# Mutating a minibinder against a Bacteroidota periplasmic binding fold protein

The target was a type 1 periplasmic binding fold superfamily protein from Bacteroidota, or possibly one domain of it.

Target sequence: MIFAFSRPASLLAPVVLALGLLGSCSKDETPLPAVRENELITSLRLKFVNQASPTDVRLATWKDLDGQGGNPPVIDAITLPANAVYTLTVDAVLNETSTTSEDVTPEIVREATNHLFVYKPTGAPLTVVVTDKDSQGLPFGLQARATTAGAGNGSLRVILRHQVGTKDGTETPGSTDFDTTFPVTIR

Starting minibinder: SSLGYFKSKKDYDNFLREYIREMQARLDRVLAEIEKSGGKPTPEQEAKAIRLIRKIEEAKEELKQ

Structure prediction before any mutation:
């Protein structure tokens, strides 16, 4: 999509300045920090859309803006009707502070061959099946099918795995980018 | 290579534009931080700016294809 703004050239001036700054580095062979990029992720929003009734949209957010600070994370409950099928998507993965919000989702999508979302329902009559694949045909997990049976309570654990060079379709290789658990009510 | 998740070239190109927008916003923030602190980047700021510039250039080049 192309924005209707007529002044893209003004954004090029900061880029030219940054390139000049980078090109003028005069330090000895001081190494740049090791390059493995670990995105700090503070927030996850899940979106459930009823396949039988697309105006039935439900959101659930986990948010922990101060990380290991004194405040507990805020975690929404997931409430779904019994005997239903929802398309579950990861609506947003964010790195936020009190004043800024960086959307990590596009970066994860572009690097899908290095990432895996893992869904672990427990106790609730909820099944989650990943339905999307990366460019190499392995599961990705940005989209899943969530199916409910009868009523019940439980949880849904959501893990983002970082698997650079090691992704094989399982959750085992790599490291964890986030691991959080939503309470679930099916009624 | 990246089309496996997307159903069409058009959808992938729209995603690339969104990706570039986000990376550009992050780069603008790093450059503003550098300017506010006197114009000399720290090694961490320099590394972040270099990575963002490379990501943007690679995505723009892919968009031309």
């Amino acid at each position: 999509m192309i924005f209707a703004f007529s002044r893209p050239a003004s954004l090029l001036a900061p880029v030219v300045l940054a390139l000049g700054l980078l090109g003028s580095c005069s330090k000895d062979e001081t190494p740049l920090p090791a390059v493995r990029e670990n995105e700090l992720i503070t927030s996850l929003r899940l979106k459930f859309v009823n396949q039988a009734s697309p105006t039935d949209v439900r959101l659930a957010t986990w948010k922990d803006l101060d990380g290991q600070g004194g405040n507990p994370p805020v975690i929404d409950a997931i409430t779904l009707p019994a005997n239903a099928v929802y398309t579950l998507t990861v609506d947003a993965v964010l790195n936020e502070t009190s004043t800024t919000s960086e959307d990590v989702t596009p970066e994860i999508v572009r690097e899908a061959t290095n990432h895996l979302f893992v869904y672990k329902p427990t106790g609730a009559p909820l099944t989650v099946v990943v339905t999307d694949k990366d460019s190499q045909g392995l599961p990705f997990g940005l989209q899943a099918r969530a199916t409910t049976a009868g009523a019940g309570n439980g949880s849904l654990r959501v893990i983002l795995r970082h698997q650079v060079g090691t992704k094989d379709g399982t959750e085992t290789p790599g490291s964890t980018d986030f691991d959080t658990t939503f309470p679930v009510t099916i009624r | 290579s990246s089309l496996g998740y997307f159903k069409s070239k058009k959808d992938y190109d729209n995603f690339l534009r969104e990706y570039i927008r986000e990376m550009q916003a992050r780069l603008d923030r790093v450059l503003a931080e550098i300017e506010k602190s006197g114009g000399k980047p720290t090694p961490e700021q320099e590394a972040k700016a270099i990575r963002l510039i490379r990501k943007i250039e690679e995505a723009k080049e892919e968009l031309k294809q």

All structures and binding effects were predicted from computer models, and none was measured.

1. The mutations p.Ser2Gly/p.Leu3Glu/p.Glu57Arg were predicted to benefit binding relative to the starting design. None of the three positions touched the target consistently, before or after, although the binder moved on the surface. The contacts therefore did not explain the gain. This variant became the template, the best design so far and the basis for further mutations.

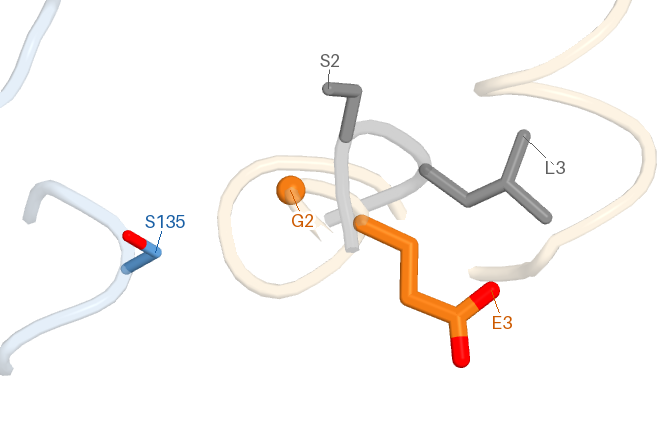
p.Ser2Gly/p.Leu3Glu near target Ser135, with old side chains gray, new ones orange and target residues blue. The close-ups each come from a single predicted structure, whose polar contacts are dashed; the discussion ignores those that don't recur across predictions.

2. For p.Glu46Gln, the computed effect on binding was negative. The mutation removed a charge from the binder's second helix and altered the docking, but neither side chain had a lasting partner on the target, so the cause was unclear. The template was kept.

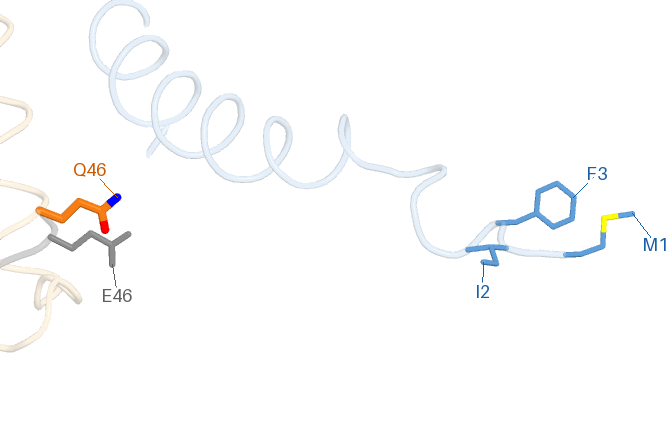
p.Glu46Gln with target Met1, Ile2 and Phe3.

3. The mutation p.Met23Phe was a predicted upgrade to binding. Both side chains, in the first helix, lay against target Glu107, and the rigid ring may have suited its aliphatic stem better. As the binder repositioned, its Arg51 gained a salt bridge to Glu107, although its Lys55 and Glu58 approached like charges on target Arg110 and Glu111, respectively. This variant became the template.

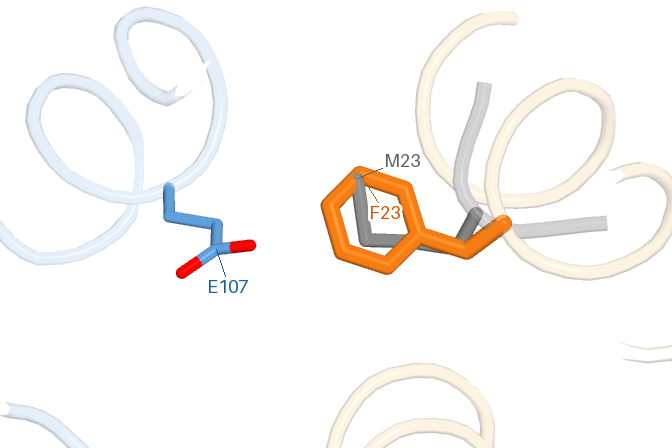
p.Met23Phe beside target Glu107.

4. With p.Tyr19Lys/p.Gln24Lys/p.Ile53Met, the modelled interface was much poorer than the template's, and the binder could not be placed reliably. Binder Tyr19 had covered target Pro106, Glu107 and Arg110 and hydrogen-bonded to Arg110, whereas the other two positions had no regular contacts. Replacing that ring with a positive charge beside an arginine was a plausible cause, though untested alone.

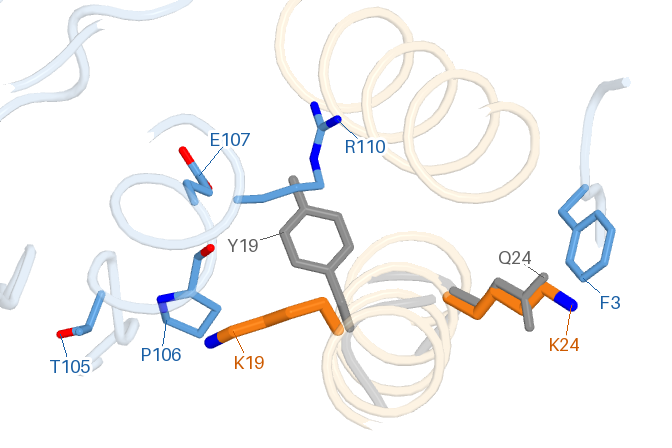
p.Tyr19Lys/p.Gln24Lys, overlaid on the template's pose, with target Phe3, Thr105, Pro106, Glu107 and Arg110.

5. Carrying p.Ile50Met, the binder was expected to bind about as well as the template. Isoleucine had made no persistent contact, while the longer methionine met target Leu21 in an altered pose. This hydrophobic contact brought no evident advantage, and the mutation was not retained.

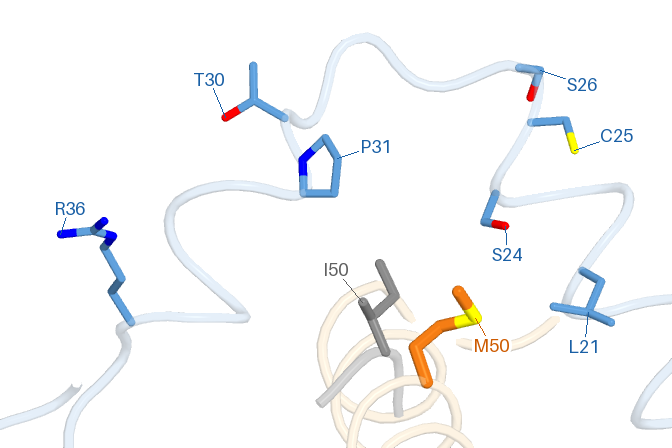
p.Ile50Met among target Leu21, Ser24, Cys25, Ser26, Thr30, Pro31 and Arg36.

6. Computationally, p.Gly4His/p.Glu35Gln/p.Ile50Leu bound far less favorably than the template, with no dependable docking. Binder Gly4 had grazed the target loop from Lys133 to Ser135, binder Glu35 had brushed target Arg7, and position 50 had lacked a regular partner. Histidine may have crowded the loop, but the three effects could not be separated.

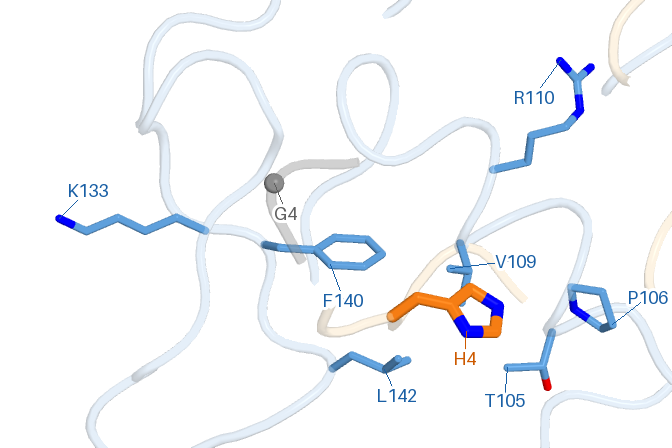
p.Gly4His, overlaid on the template's pose, with target Thr105, Pro106, Val109, Arg110, Lys133, Phe140 and Leu142.

7. The pair p.Ser1Val/p.Tyr19Thr was predicted to be highly detrimental to binding and left the binder's position uncertain. Binder Ser1 had made backbone hydrogen bonds to target Thr113 and Ser135. Threonine at position 19 was probably too short to span target Pro106, Glu107 and Arg110 as tyrosine had, though either mutation could have contributed.

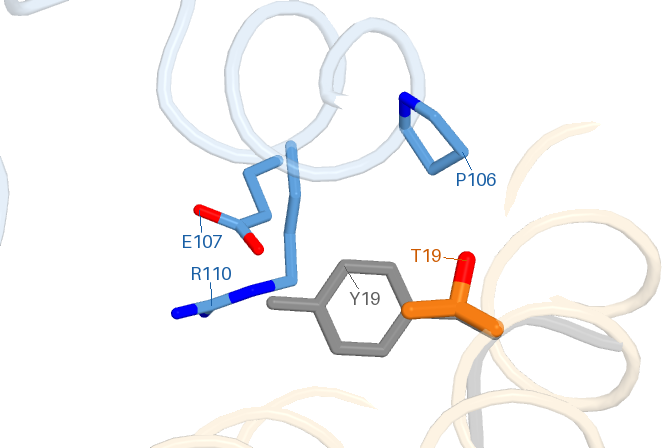
p.Tyr19Thr, overlaid on the template's pose, with target Pro106, Glu107 and Arg110.

8. For p.Tyr5Val/p.Arg51Tyr, the computed effect was strongly negative. Binder Tyr5, in the N-terminal loop, had rested against target Asp132, Phe140 and Leu142, but valine reached only Phe140. Binder Arg51 had formed salt bridges with target Glu39 and Glu107, whereas tyrosine merely skimmed Glu37 and Glu107. In the displaced binder, Tyr19 and Phe23 also lost their hold on Glu107. Both reduced packing and lost charge pairing probably mattered.

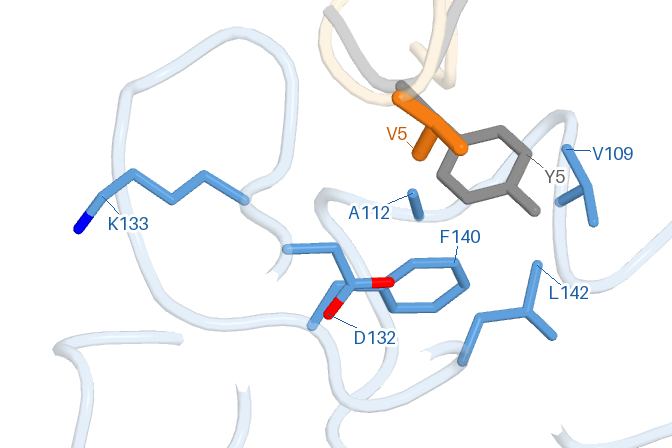
p.Tyr5Val with target Val109, Ala112, Asp132, Lys133, Phe140 and Leu142.

9. The combination p.Leu16Ala/p.Arg26Leu was a large predicted downgrade, and no convincing complex emerged. Binder Leu16 had leaned on target Arg110, and binder Arg26 had hydrogen-bonded to the backbone of target Asp103. Alanine offers little packing surface and a leucine side chain cannot donate a hydrogen bond, so either loss could have been responsible.

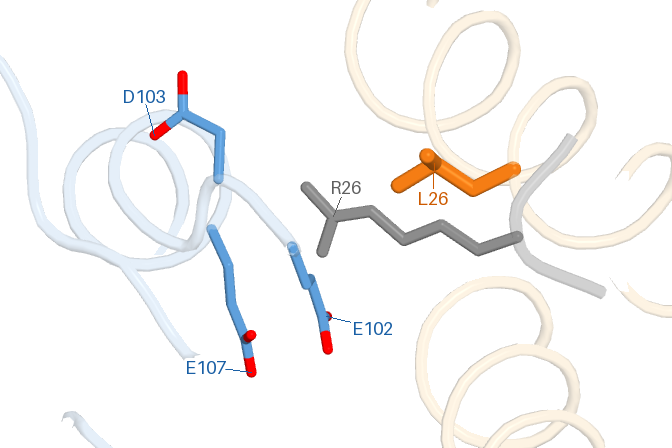
p.Arg26Leu facing target Glu102, Asp103 and Glu107.

10. With p.Ile50Leu/p.Ala59Glu, the modelled interface was far worse than the template's and had no well-defined arrangement. Binder Ala59 had lightly touched target Arg110, so glutamate might have offered a charge pair, but perhaps lacked room. Binder Ile50 had no stable contact to lose. The leucine also appeared in variant 6 but was never tested alone.

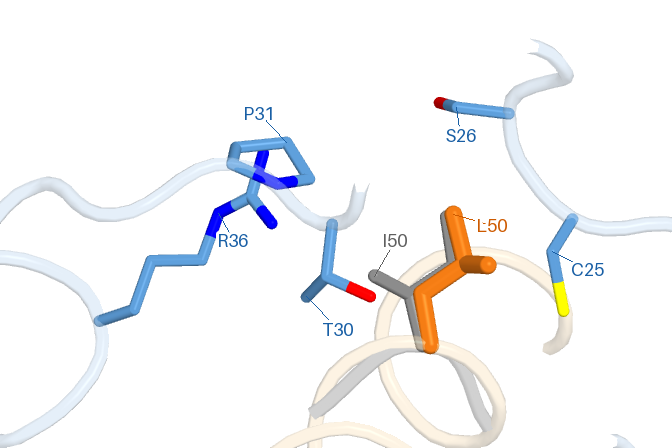
p.Ile50Leu, overlaid on the template's pose, with target Cys25, Ser26, Thr30, Pro31 and Arg36.

11. Carrying p.Tyr19Trp, the binder was expected to bind much worse than the template, and its placement became unreliable. This single mutation showed that aromatic character was not enough at position 19. The larger indole probably fitted poorly where tyrosine had met target Pro106, Glu107 and Arg110.

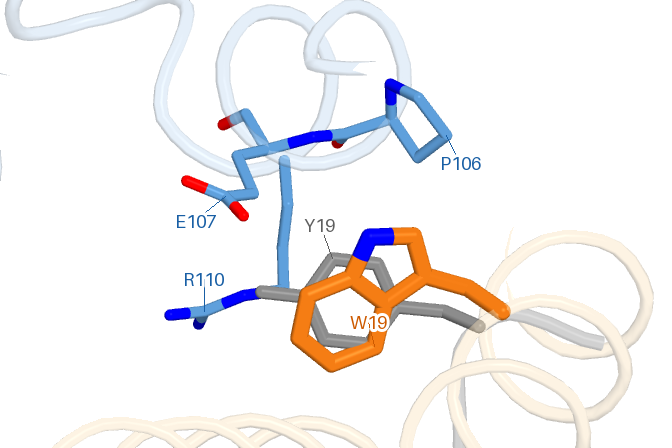
p.Tyr19Trp, overlaid on the template's pose, with target Pro106, Glu107 and Arg110.

12. Computationally, p.Tyr19Phe bound comparably to the template. Despite some movement of the binder, phenylalanine preserved the packing with target Pro106, Glu107 and Arg110 while giving up the hydrogen bond to Arg110. The six-membered ring thus appeared to matter more than the hydroxyl. The template kept its tyrosine.

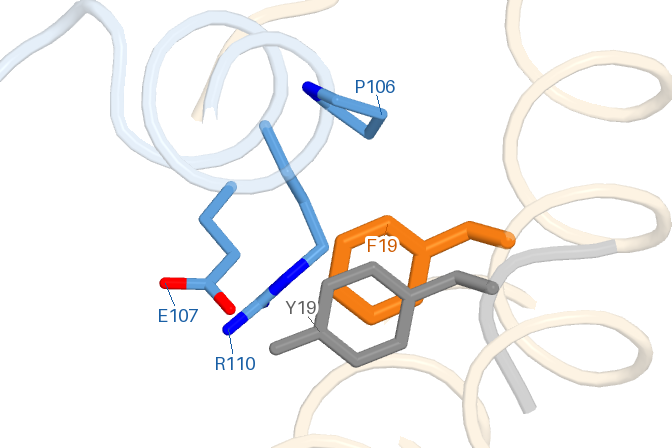
p.Tyr19Phe against target Pro106, Glu107 and Arg110.

13. The pair p.Ser1Asp/p.Gly2Ala was predicted to be detrimental to binding. Binder Ser1 had made backbone hydrogen bonds to target Thr113 and Ser135, and binder Gly2 a main-chain bond with target Arg110. All were lost as the pose changed. The added charge or the loss of glycine's flexibility may have disfavored the terminal conformation that allowed them.

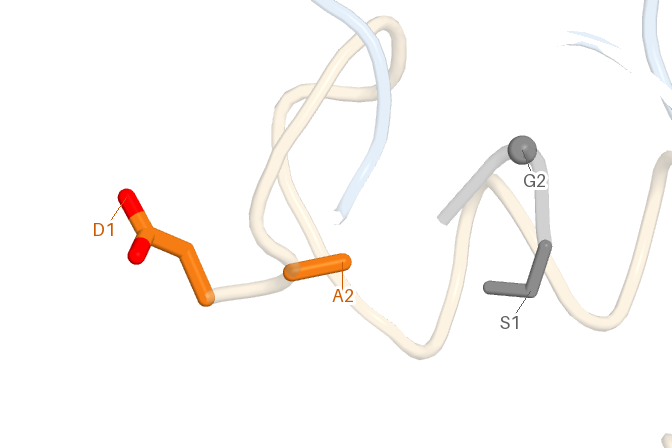
p.Ser1Asp/p.Gly2Ala, with the old binder overlaid on the new pose and no target residue near enough to draw.

14. For p.Glu58Tyr, the computed effect was severely negative, with no trustworthy binding geometry. Binder Glu58, in the second helix, had formed a salt bridge with target Arg110 while lying near the like charge of target Glu111. Losing the bridge, or adding a bulky ring, apparently outweighed any relief of repulsion.

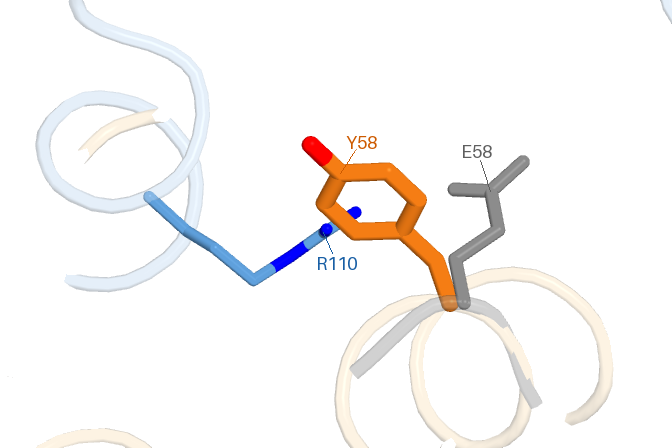
p.Glu58Tyr, overlaid on the template's pose, beside target Arg110.

15. The combination p.Lys10Glu/p.Arg21Lys was a predicted upgrade to binding. The binder settled differently, but neither first-helix position engaged the target consistently before or after. The contacts offered no explanation, and neither mutation could be credited alone. This variant became the template.

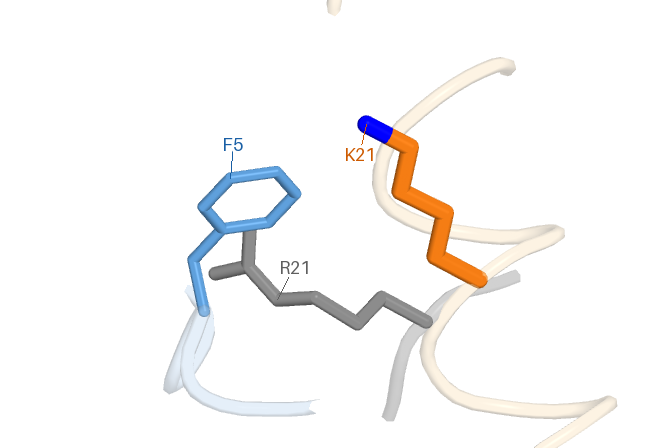
p.Arg21Lys near target Phe5.

16. With p.Tyr19Trp, now made in the new template, the modelled interface was again much worse. This time tryptophan covered target Pro106, Glu107 and Arg110, and hydrogen-bonded to the Pro106 backbone instead of to Arg110. Binder Tyr5 gained contact with target Val109, and binder Lys55 formed a salt bridge with Glu107. These apparently favorable contacts did not account for the decline, although a poorly fitting indole would agree with variant 11.

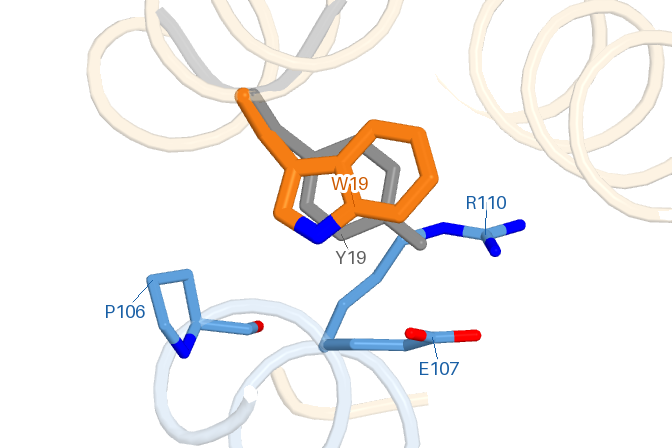
p.Tyr19Trp with target Pro106, Glu107 and Arg110, the old binder overlaid on the new pose.

17. Carrying p.Phe15Trp/p.Leu31Val, the binder was expected to bind worse than the template. Tryptophan kept phenylalanine's contacts with target Pro106, Val109 and Arg110 but lost Phe3, while the shorter valine no longer reached target Val15. The binder also moved, and its Arg26 ceased to lie against target Glu102. Reduced packing at either mutated site may have caused the decline.

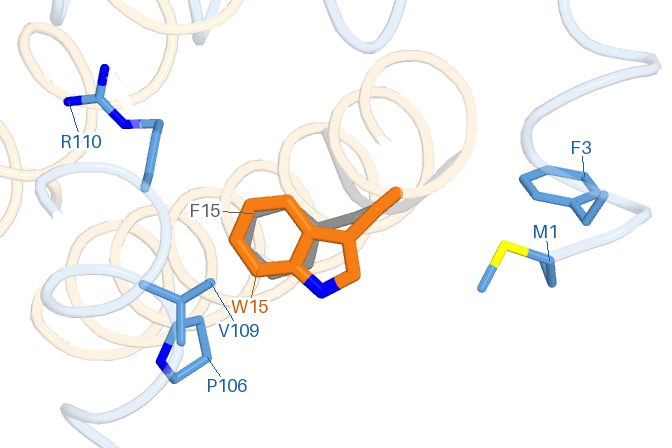
p.Phe15Trp among target Met1, Phe3, Pro106, Val109 and Arg110.

18. Computationally, p.Tyr5Gly/p.Ile50Phe/p.Arg54Asp bound far less favorably than the template and could not be docked with confidence. Glycine removed the ring that had met target Asp132, Phe140 and Leu142. In this template, binder Ile50 nestled against target Pro33 and Val35, where phenylalanine may have been too bulky, and binder Arg54 grazed target Val35 and Arg36. Losing Tyr5 was a plausible cause, as in variant 8, but was not isolated.

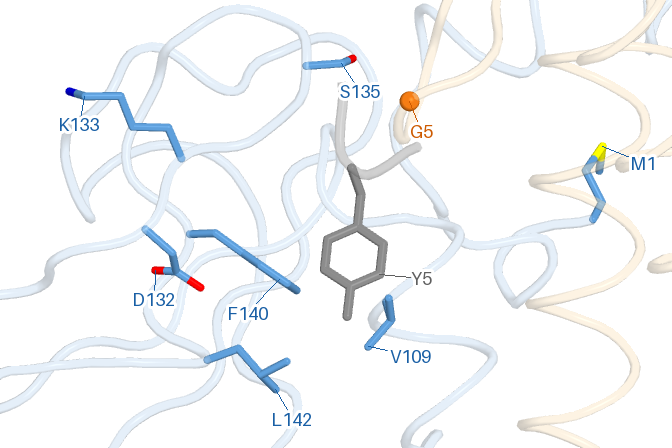
p.Tyr5Gly with target Met1, Val109, Asp132, Lys133, Ser135, Phe140 and Leu142.

The best design was variant 15, which carried p.Ser2Gly/p.Leu3Glu/p.Lys10Glu/p.Arg21Lys/p.Met23Phe/p.Glu57Arg. It was predicted to bind far better than the starting design, through a confidently modelled interface.

Final sequence: SGEGYFKSKEDYDNFLREYIKEFQARLDRVLAEIEKSGGKPTPEQEAKAIRLIRKIREAKEELKQ

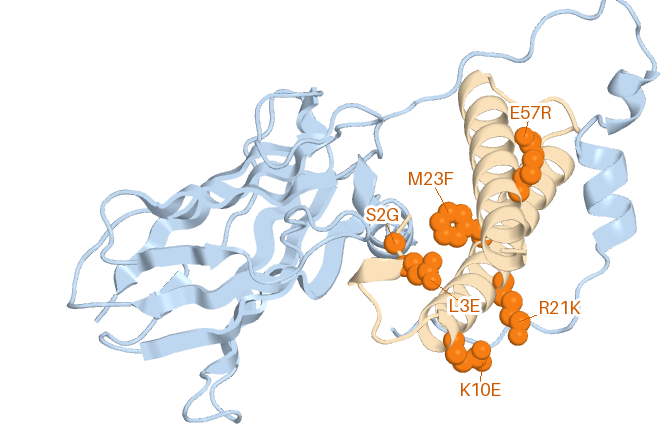
The final complex, with the target pale blue, the binder pale orange and side chains differing from the start as orange spheres.

Overall, the predictions favored a binder that covered the target helix around Pro106, Glu107, Val109 and Arg110 with aromatic rings. Binder position 19 accepted tyrosine or phenylalanine, position 23 preferred phenylalanine to methionine, and Phe15 and Leu16 added packing. Charged side chains complemented this core: binder Glu58 and Glu62 paired with target Arg110, Arg51 with target Glu107, and Lys48 with target Glu102, while binder Arg26 bonded to the target's Asp103 backbone. At the binder's N-terminus, the models favored keeping Ser1 and Gly2 for backbone hydrogen bonds and Tyr5 against target Phe140 and Leu142.

The clearest changes to avoid were tryptophan at binder position 19 and tyrosine at 58. Shortening binder Tyr5, Leu16 or Tyr19, replacing Arg26 or Arg51, and enlarging Gly4 or Phe15 also accompanied poorer predicted binding, but only in combination with other mutations.